Binding a loop-rich site on general stress protein 39

The site considered here, on bacterial general stress protein 39, poses a problem of mixed chemistry. It consists mostly of loops, in which nonpolar side chains lie among acidic groups and exposed backbone. A helical minibinder must fit this irregular surface while compensating any polar group that it takes away from water. All the structures here are computed rather than measured, as is every verdict on whether binding strengthens, weakens or holds steady.

Target sequence: MPDQQSLSAKGSTFPPQHQDQQPGFEMLMNPLPIYEDQTEQGSHKLQGKVALITGGDSGIGRAVAIAFAKEGADVAIAYLNEHEDAQLTKQRIEQLGKRSLLLAGDIGEESFCQEIVQRVVDHFSRIDILVNNAGEQHPQQQIEMITSDQLLRTFKTNIFSMFYLTKAVLPYMPIGSSIINTASITAYEGHKTLIDYSSTKGAIVTFTRSLALSLADRGIRVNGVAPGPIWTPLIPASFSASEVAQFGSTTPMKRAGQPVELASTYVYLASASSSYLSGQMLHINGGTIVNG

Starting binder: GLSADEREYLDRVRKAAELFLARFAAAAEDDDDEDAEDVEDRFRAFEKTALNYPRYAGNKDLDDEIADMFEDFFAEVRRIRRR

This is the structural model for those sequences.
């Protein structure tokens, strides 16, 4: 793991920057997000497992995909249309000696979710881990500015997709499988310009709890991660250049987190090390106190 | 001159642009006009985004290097389109 001094230097302030498209290009961020600890070799915690990760082309999903590969997993990556970032993630997984599969399209469409699960099963014969991580956000200054189309689009990507993928993967998930859902600190604190996004993240918290209870007798655990401010392509793709420059500066640690700082928690939640943990939300947010 | 960080940024932009050009060329070779136009449109969006960082930072040398690079890449796009 990169030391605190190195992480502090990278995350304390950022150059102003903005991207006019979502998803954003991770490769154009400066500094580049830190998504891998090059000194970590893994301990085979996920040996022989197959993971399906949404939003695995970049950001937190990229870091998780690479960490899973270091632990011995093969990885399928669902992403919308950032082929260049996805190829870099796939390339790194293959350099680590593991197989990967790229699945481009819109997980907000249930037919696509059914299609990609079939492709994962055809390719790998099993699905042991589902990471529901893809998200989008569209800041608005007032609730009246959230159009019906924006609201639906945000809900489709952030929460409907989790229902679609869960339904599709369950026939192929053996006892000991794990589902991991990426929520957000905004599910707990709210955010006045992200009312629809934070509502979807609140829904993910409840979805995680309810699904965990429902699947407990099938030997499937369901947990979540609620990140604070993490340096990912979503940030320059959704905030102004001046907002990006100050991103993460108000946390107790006085910086944004890096994707690599989340990855080990997903490994833990996917592995037998967390065998008695289900229905829980792990908060990784730079020291902000959150109850629940 | 460019700092080490700025040279690394330039190298990332070049490598990504090579991937875009390769996808454009593949779509054009397959006579898939809609896919080729889509790839070119996303390549233009990538170019615009790549210039935001040097322009926000006021780095004229980096801005010029990136602009020159894209001029060469889009000259090649035009050459492929005429085939």
């Amino acid at each position: 793991m990169p030391d605190q001094q190195s992480l502090s230097a990278k995350g304390s302030t950022f150059p102003p920057q903005h991207q006019d498209q979502q998803p954003g290009f991770e490769m154009l961020m400066n500094p580049l997000p830190i998504y891998e600890d090059q000194t970590e070799q893994g301990s085979h915690k996920l040996q022989g497992k197959v993971a399906l990760i949404t939003g695995g082309d970049s950001g937190i999903g990229r870091a998780v995909a690479i960490a899973f590969a270091k632990e011995g997993a093969d990885v399928a990556i669902a992403y919308l249309n950032e082929h260049e970032d996805a190829q870099l993630t796939k390339q790194r997984i293959e350099q680590l000696g593991k197989r990967s599969l790229l699945l481009a399209g819109d997980i907000g469409e249930e037919s696509f979710c059914q299609e990609i699960v079939q492709r994962v099963v055809d390719h790998f014969s099993r699905i042991d881990i589902l990471v529901n991580n893809a998200g989008e956000q569209h800041p608005q200054q007032q609730i009246e500015m959230i159009t019906s189309d924006q609201l639906l689009r945000t809900f489709k990507t952030n929460i409907f997709s989790m229902f679609y993928l869960t339904k599709a993967v369950l026939p192929y998930m053996p006892i000991g499988s794990s589902i991991i859902n990426t929520a957000s600190i905004t599910a707990y604190e709210g955010h006045k310009t992200l009312i629809d996004y934070s509502s979807t993240k609140g829904a993910i918290v409840t979805f995680t709890r309810s699904l965990a209870l429902s699947l407990a007798d099938r030997g499937i655990r369901v947990n979540g991660v609620a990140p604070g401010p993490i340096w990912t392509p979503l940030i320059p793709a959704s905030f102004s250049a001046s907002e990006v420059a100050q991103f993460g500066s108000t946390t107790p640690m006085k910086r944004a987190g890096q994707p690599v700082e989340l990855a080990s928690t997903y490994v833990y939640l996917a592995s037998a090390s967390s065998s008695y943990l289900s229905g829980q939300m792990l908060h990784i947010n730079g020291g902000t106190i959150v109850n629940g | 001159g460019l700092s080490a960080d700025e040279r690394e940024y330039l190298d990332r932009v070049r490598k990504a642009a090579e991937l875009f050009l390769a996808r454009f060329a593949a779509a054009a070779e397959d006579d898939d006009d809609e896919d080729a136009e889509d790839v070119e449109d996303r390549f233009r969006a990538f170019e615009k985004t790549a210039l935001n960082y040097p322009r926000y930072a006021g780095n004229k040398d980096l801005d010029d290097e990136i602009a020159d690079m894209f001029e060469d890449f889009f000259a090649e796009v035009r050459r492929i389109r005429r085939r």

The binder meets the site with its first and second helices. Each mutant is made from the incumbent, the best design so far, and compared with it. All replacements are in the binder.

1. Ala16→Leu is predicted to stabilize the complex. On helix 1, alanine touches only the target's Met27, whereas leucine also reaches Leu28 and Glu84. Nearby, binder Leu19 gains contact with target Leu88, while binder Phe46 leaves Met27. The larger nonpolar side chain probably fills space that a methyl group leaves open. This mutant becomes the incumbent.

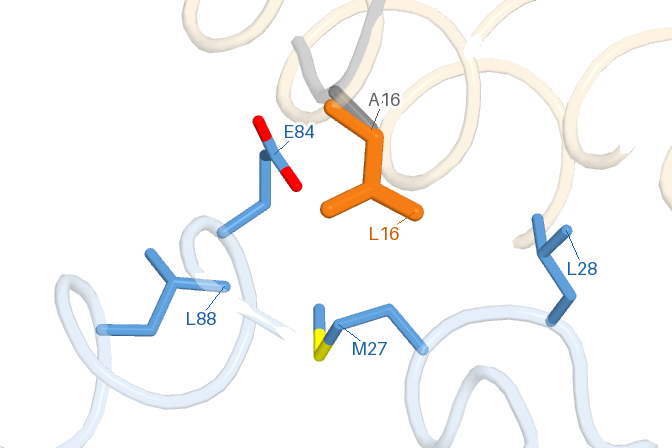
Ala16→Leu, with the old side chain in gray, the new in orange, and target Met27, Leu28, Glu84 and Leu88 in blue. Only one of the repeated predictions is pictured each time, with dashes for its possible hydrogen bonds; the description keeps to bonds found in a majority of the models.

2. Arg23→Lys + Tyr53→Phe is predicted to destabilize the complex, and the incumbent stays. On helix 1, lysine still lies against target His83 but lacks arginine's salt bridge to Glu84, which pairs with binder Arg42 instead. On helix 2, phenylalanine keeps touching target Asn30 but has no hydroxyl to hydrogen-bond with it. Each replacement gives up a polar interaction, so neither can be singled out.

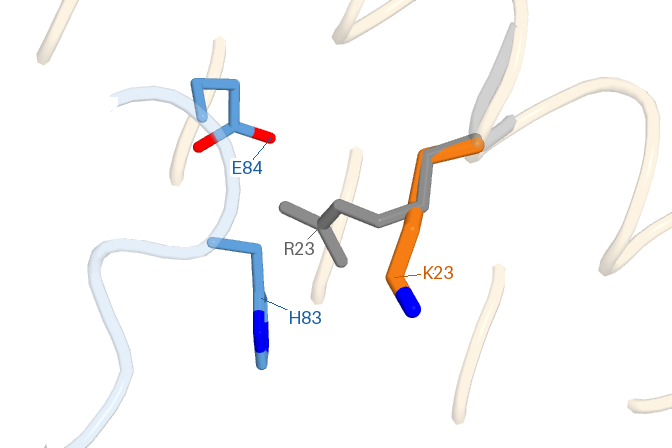
Arg23→Lys beside target His83 and Glu84.

3. Asn52→Lys leaves predicted stability about the same. This helix 2 position keeps its hydrogen bond to the backbone of target His18 and adds a salt bridge to Asp20. An exposed ion pair may do little more than repay the cost of shedding water. The replacement is not adopted here.

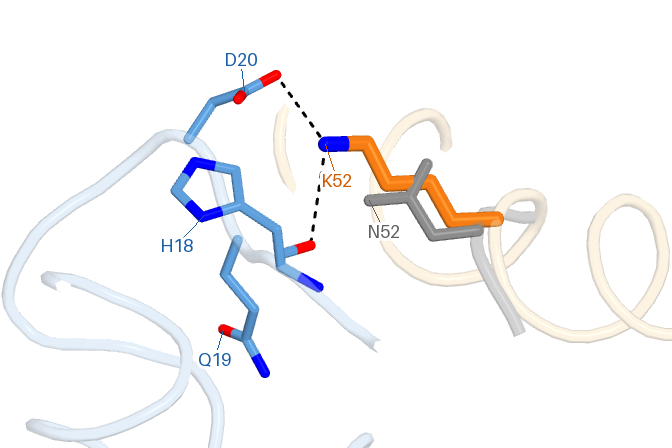
Asn52→Lys with target His18, Gln19 and Asp20.

4. With Glu6→Asn + Tyr9→Phe, the complex is predicted to be about as stable as before. Both lie on helix 1, where position 6 has no lasting contact with the target and either ring at position 9 rests on target Leu28. Binder Tyr53 gains hydrogen bonds to target Gln17 and Gln19, but other contacts lapse, including that of binder Leu16 with Leu28. The incumbent stands.

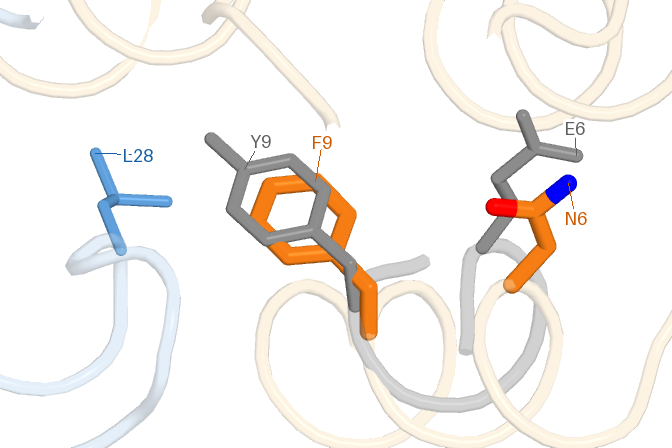
Glu6→Asn + Tyr9→Phe, shown with target Leu28.

5. Asp5→Ser + Phe20→Met + Phe46→Ala is predicted to stabilize the complex, and all three are carried forward. Position 5 makes no steady contact, and methionine at 20 takes over the ring's contacts with target Phe25 and Glu84. Alanine at 46, on helix 2, keeps Phe25 but gives up target Leu28. Meanwhile binder Val13, Lys15 and Leu16 gain contacts with target Leu28, Met27 and Phe25, respectively. Removing bulk may let helix 1 settle against the loop, although no single replacement can be credited.

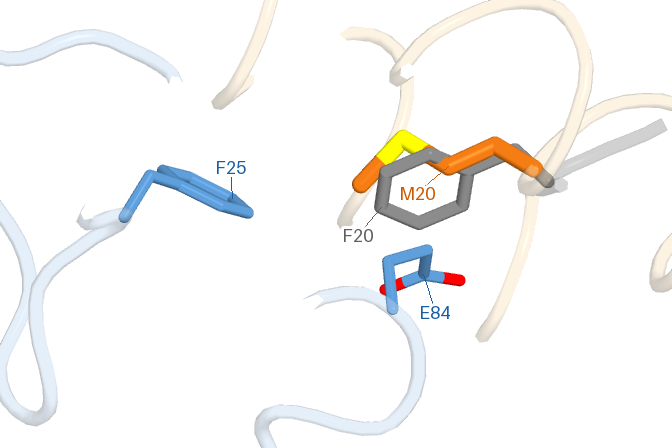
Phe20→Met beside target Phe25 and Glu84.

6. For Tyr9→Phe + Ala46→Lys + Tyr56→Phe, the prediction is a destabilized complex. The phenylalanines retain the tyrosines' contacts, and lysine adds contact with target Leu28 and a salt bridge to Glu82. However, binder Arg12, Val13 and Met20 lose their packing against target Met27, Leu28 and Phe25, respectively. A long side chain at 46 may crowd helix 1, but its effect is not isolated. The mutant is set aside.

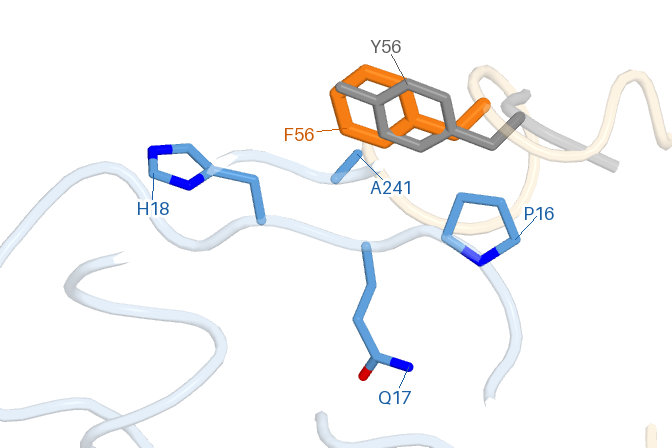
Tyr56→Phe with target Pro16, Gln17, His18 and Ala241.

7. Tyr53→Asn is predicted to destabilize the complex and is not kept. Tyrosine lies against target Pro15 and Asn30 and hydrogen-bonds to the latter, whereas asparagine only grazes Leu28 and Asn30. On the same binder helix, Thr49 loses its hold on target Gln21 and Phe25, and Ala50 parts from target Leu28. A short polar side chain seems unable to seat this end of helix 2.

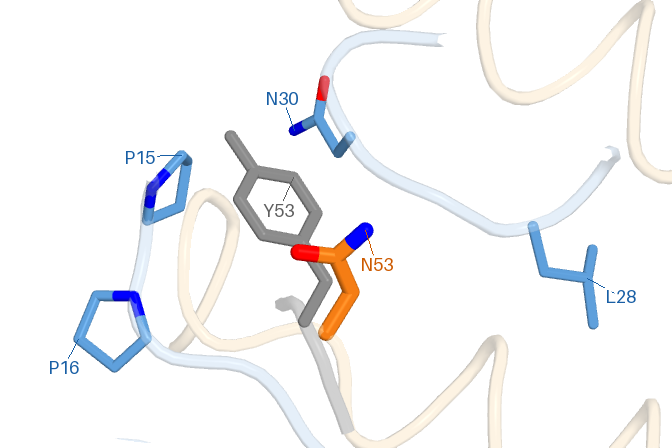
Tyr53→Asn with target Pro15, Pro16, Leu28 and Asn30.

8. Arg42→Asp has little effect on predicted stability. Arginine, on helix 2, leans on target Phe25, while aspartate puts a negative charge near target Glu84. Elsewhere, binder Tyr9 gains a hydrogen bond to the backbone of target Leu28. Water may screen the repulsion, but the contacts do not settle why it is tolerated. The incumbent remains.

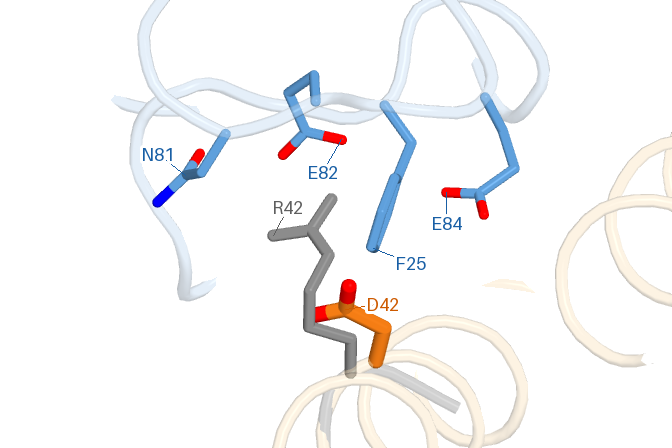
Arg42→Asp with target Phe25, Asn81, Glu82 and Glu84.

9. Tyr9→Trp + Met20→Lys + Tyr53→Met is predicted to destabilize the complex severely. In the incumbent these positions meet target Leu28, Phe25 and Glu84, and Pro15 and Asn30, in that order. The mutant cannot be placed reliably on the target, so there are no new contacts to explain the loss or divide it among the replacements. None is carried forward.

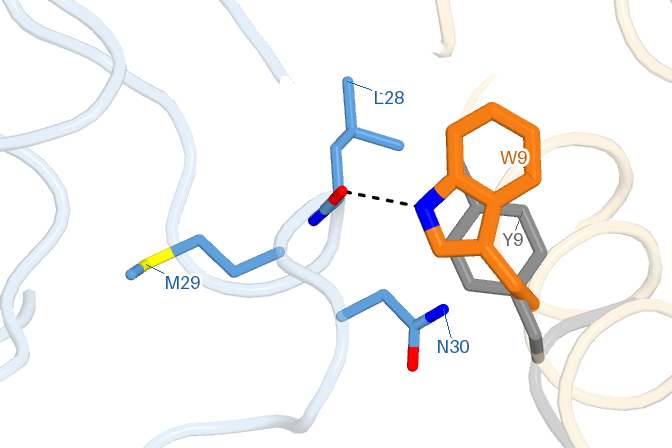
Tyr9→Trp with target Leu28, Met29 and Asn30.

10. Asp31→Gly + Asn52→Lys is predicted to stabilize the complex and becomes the incumbent. Lysine exchanges asparagine's hydrogen bond to the backbone of target His18 for a salt bridge with Asp20. Position 31, in a binder loop, has no persistent contact in either form. Lysine alone was neutral in mutant 3, which suggests that glycine contributes, perhaps by easing the loop or removing negative charge. The background has changed since then, however, so the attribution is uncertain.

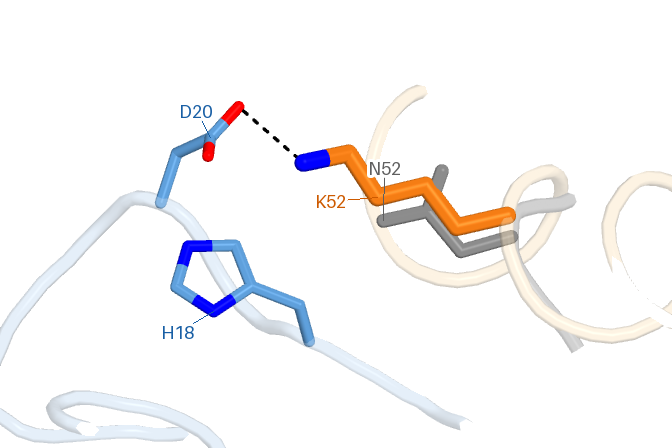
Asn52→Lys beside target His18 and Asp20.

11. Tyr53→Met is predicted roughly to preserve stability. Methionine forgoes the hydrogen bond to target Asn30 and the contact with Pro15, but it lies against Asn30 and Gln17. Taken with mutant 7, this suggests that size and packing matter more here than the hydroxyl. The incumbent keeps its tyrosine.

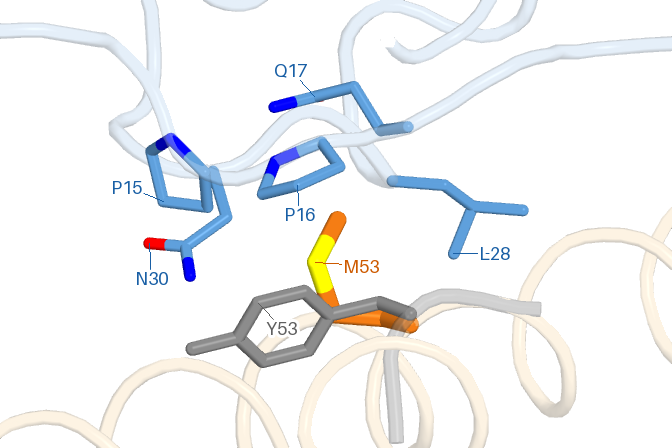
Tyr53→Met with target Pro15, Pro16, Gln17, Leu28 and Asn30.

12. Arg12→Glu brings a large predicted destabilization. From helix 1, arginine hydrogen-bonds to the backbone of target Met27 and Met29 and rests against Leu32. Glutamate merely brushes Met27 and Leu32, and binder Tyr9 and Val13 come away from target Leu28. A carboxylate cannot donate hydrogen bonds to backbone carbonyls as a guanidinium group does, so the replacement probably removes an anchor for the helix. Arginine is retained.

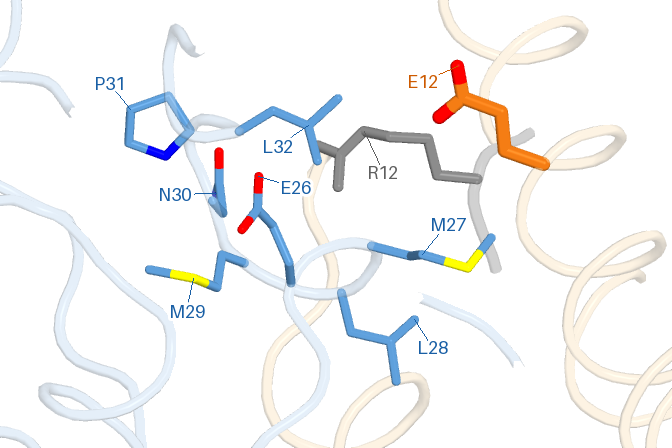
Arg12→Glu with the target segment from Glu26 to Leu32.

13. Leu16→Arg is predicted to destabilize the complex greatly. Arginine keeps leucine's contacts with target Phe25, Leu28 and Glu84, and even forms salt bridges with Glu82, Glu84 and Asp85. Yet it loses target Met27, and binder Met20 separates from Phe25. The ion pairs apparently cannot repay the cost of putting a charge into a nonpolar cluster. Leucine stays.

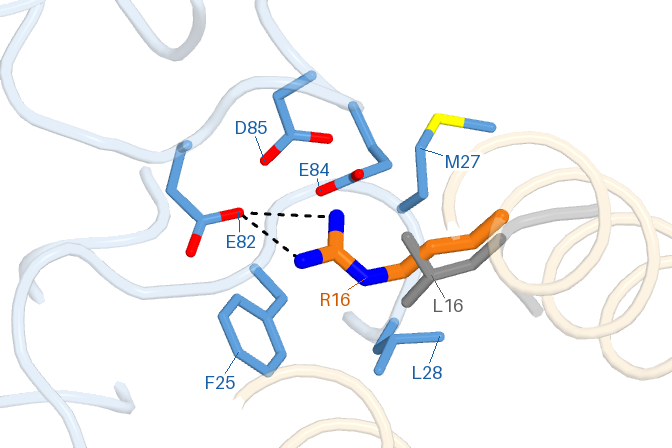
Leu16→Arg with target Phe25, Met27, Leu28, Glu82, Glu84 and Asp85.

14. Lys15→Arg + Arg23→Gln + Tyr56→Phe is predicted to destabilize the complex, leaving the incumbent in place. Position 15 still touches target Met27, and the ring at 56 still meets target Pro16, Gln17 and Ala241. Glutamine stays against target His83 but lacks arginine's hydrogen bond to it. That loss is a plausible cause, although the other replacements cannot be excluded.

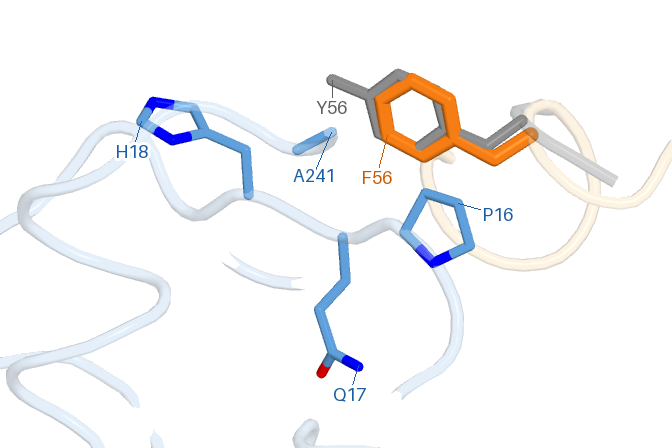
Tyr56→Phe beside target Pro16, Gln17, His18 and Ala241.

The best design overall is mutant 10, whose complex is confidently modelled and predicted to be far more stable than that of the starting binder. It carries Asp5→Ser + Ala16→Leu + Phe20→Met + Asp31→Gly + Phe46→Ala + Asn52→Lys.

Final binder: GLSASEREYLDRVRKLAELMLARFAAAAEDGDDEDAEDVEDRFRAAEKTALKYPRYAGNKDLDDEIADMFEDFFAEVRRIRRR

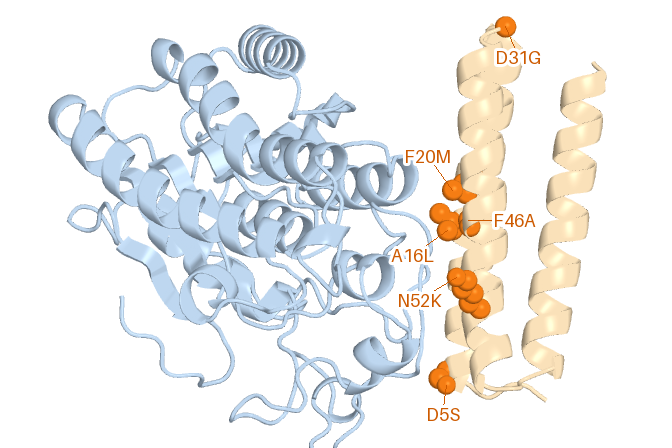
The final complex, with the target in pale blue, the binder in pale orange, and side chains that differ from the start as orange spheres.

The predictions favor a binder that covers the target's Phe25, Met27 and Leu28 with nonpolar side chains and donates hydrogen bonds to the adjoining backbone. The clearest preferences are on binder helix 1, for leucine at 16 and arginine at 12. Flexible methionine at 20 and small alanine at 46 are favored as part of a group, with their separate contributions unknown. On helix 2, position 53 calls for a large side chain, such as tyrosine or methionine, that can lie against target Asn30.

Evidence is weaker for keeping binder Arg23 and Tyr56, which were changed only alongside other residues, and Lys52 appears beneficial only in company with Gly31. Binder position 42 tolerates a reversal of charge. The predictions argue against an acid at 12, a positive charge at 16 and a short polar residue at 53. Acidic as this site is, they also disfavor salt bridges gained at the expense of nonpolar packing.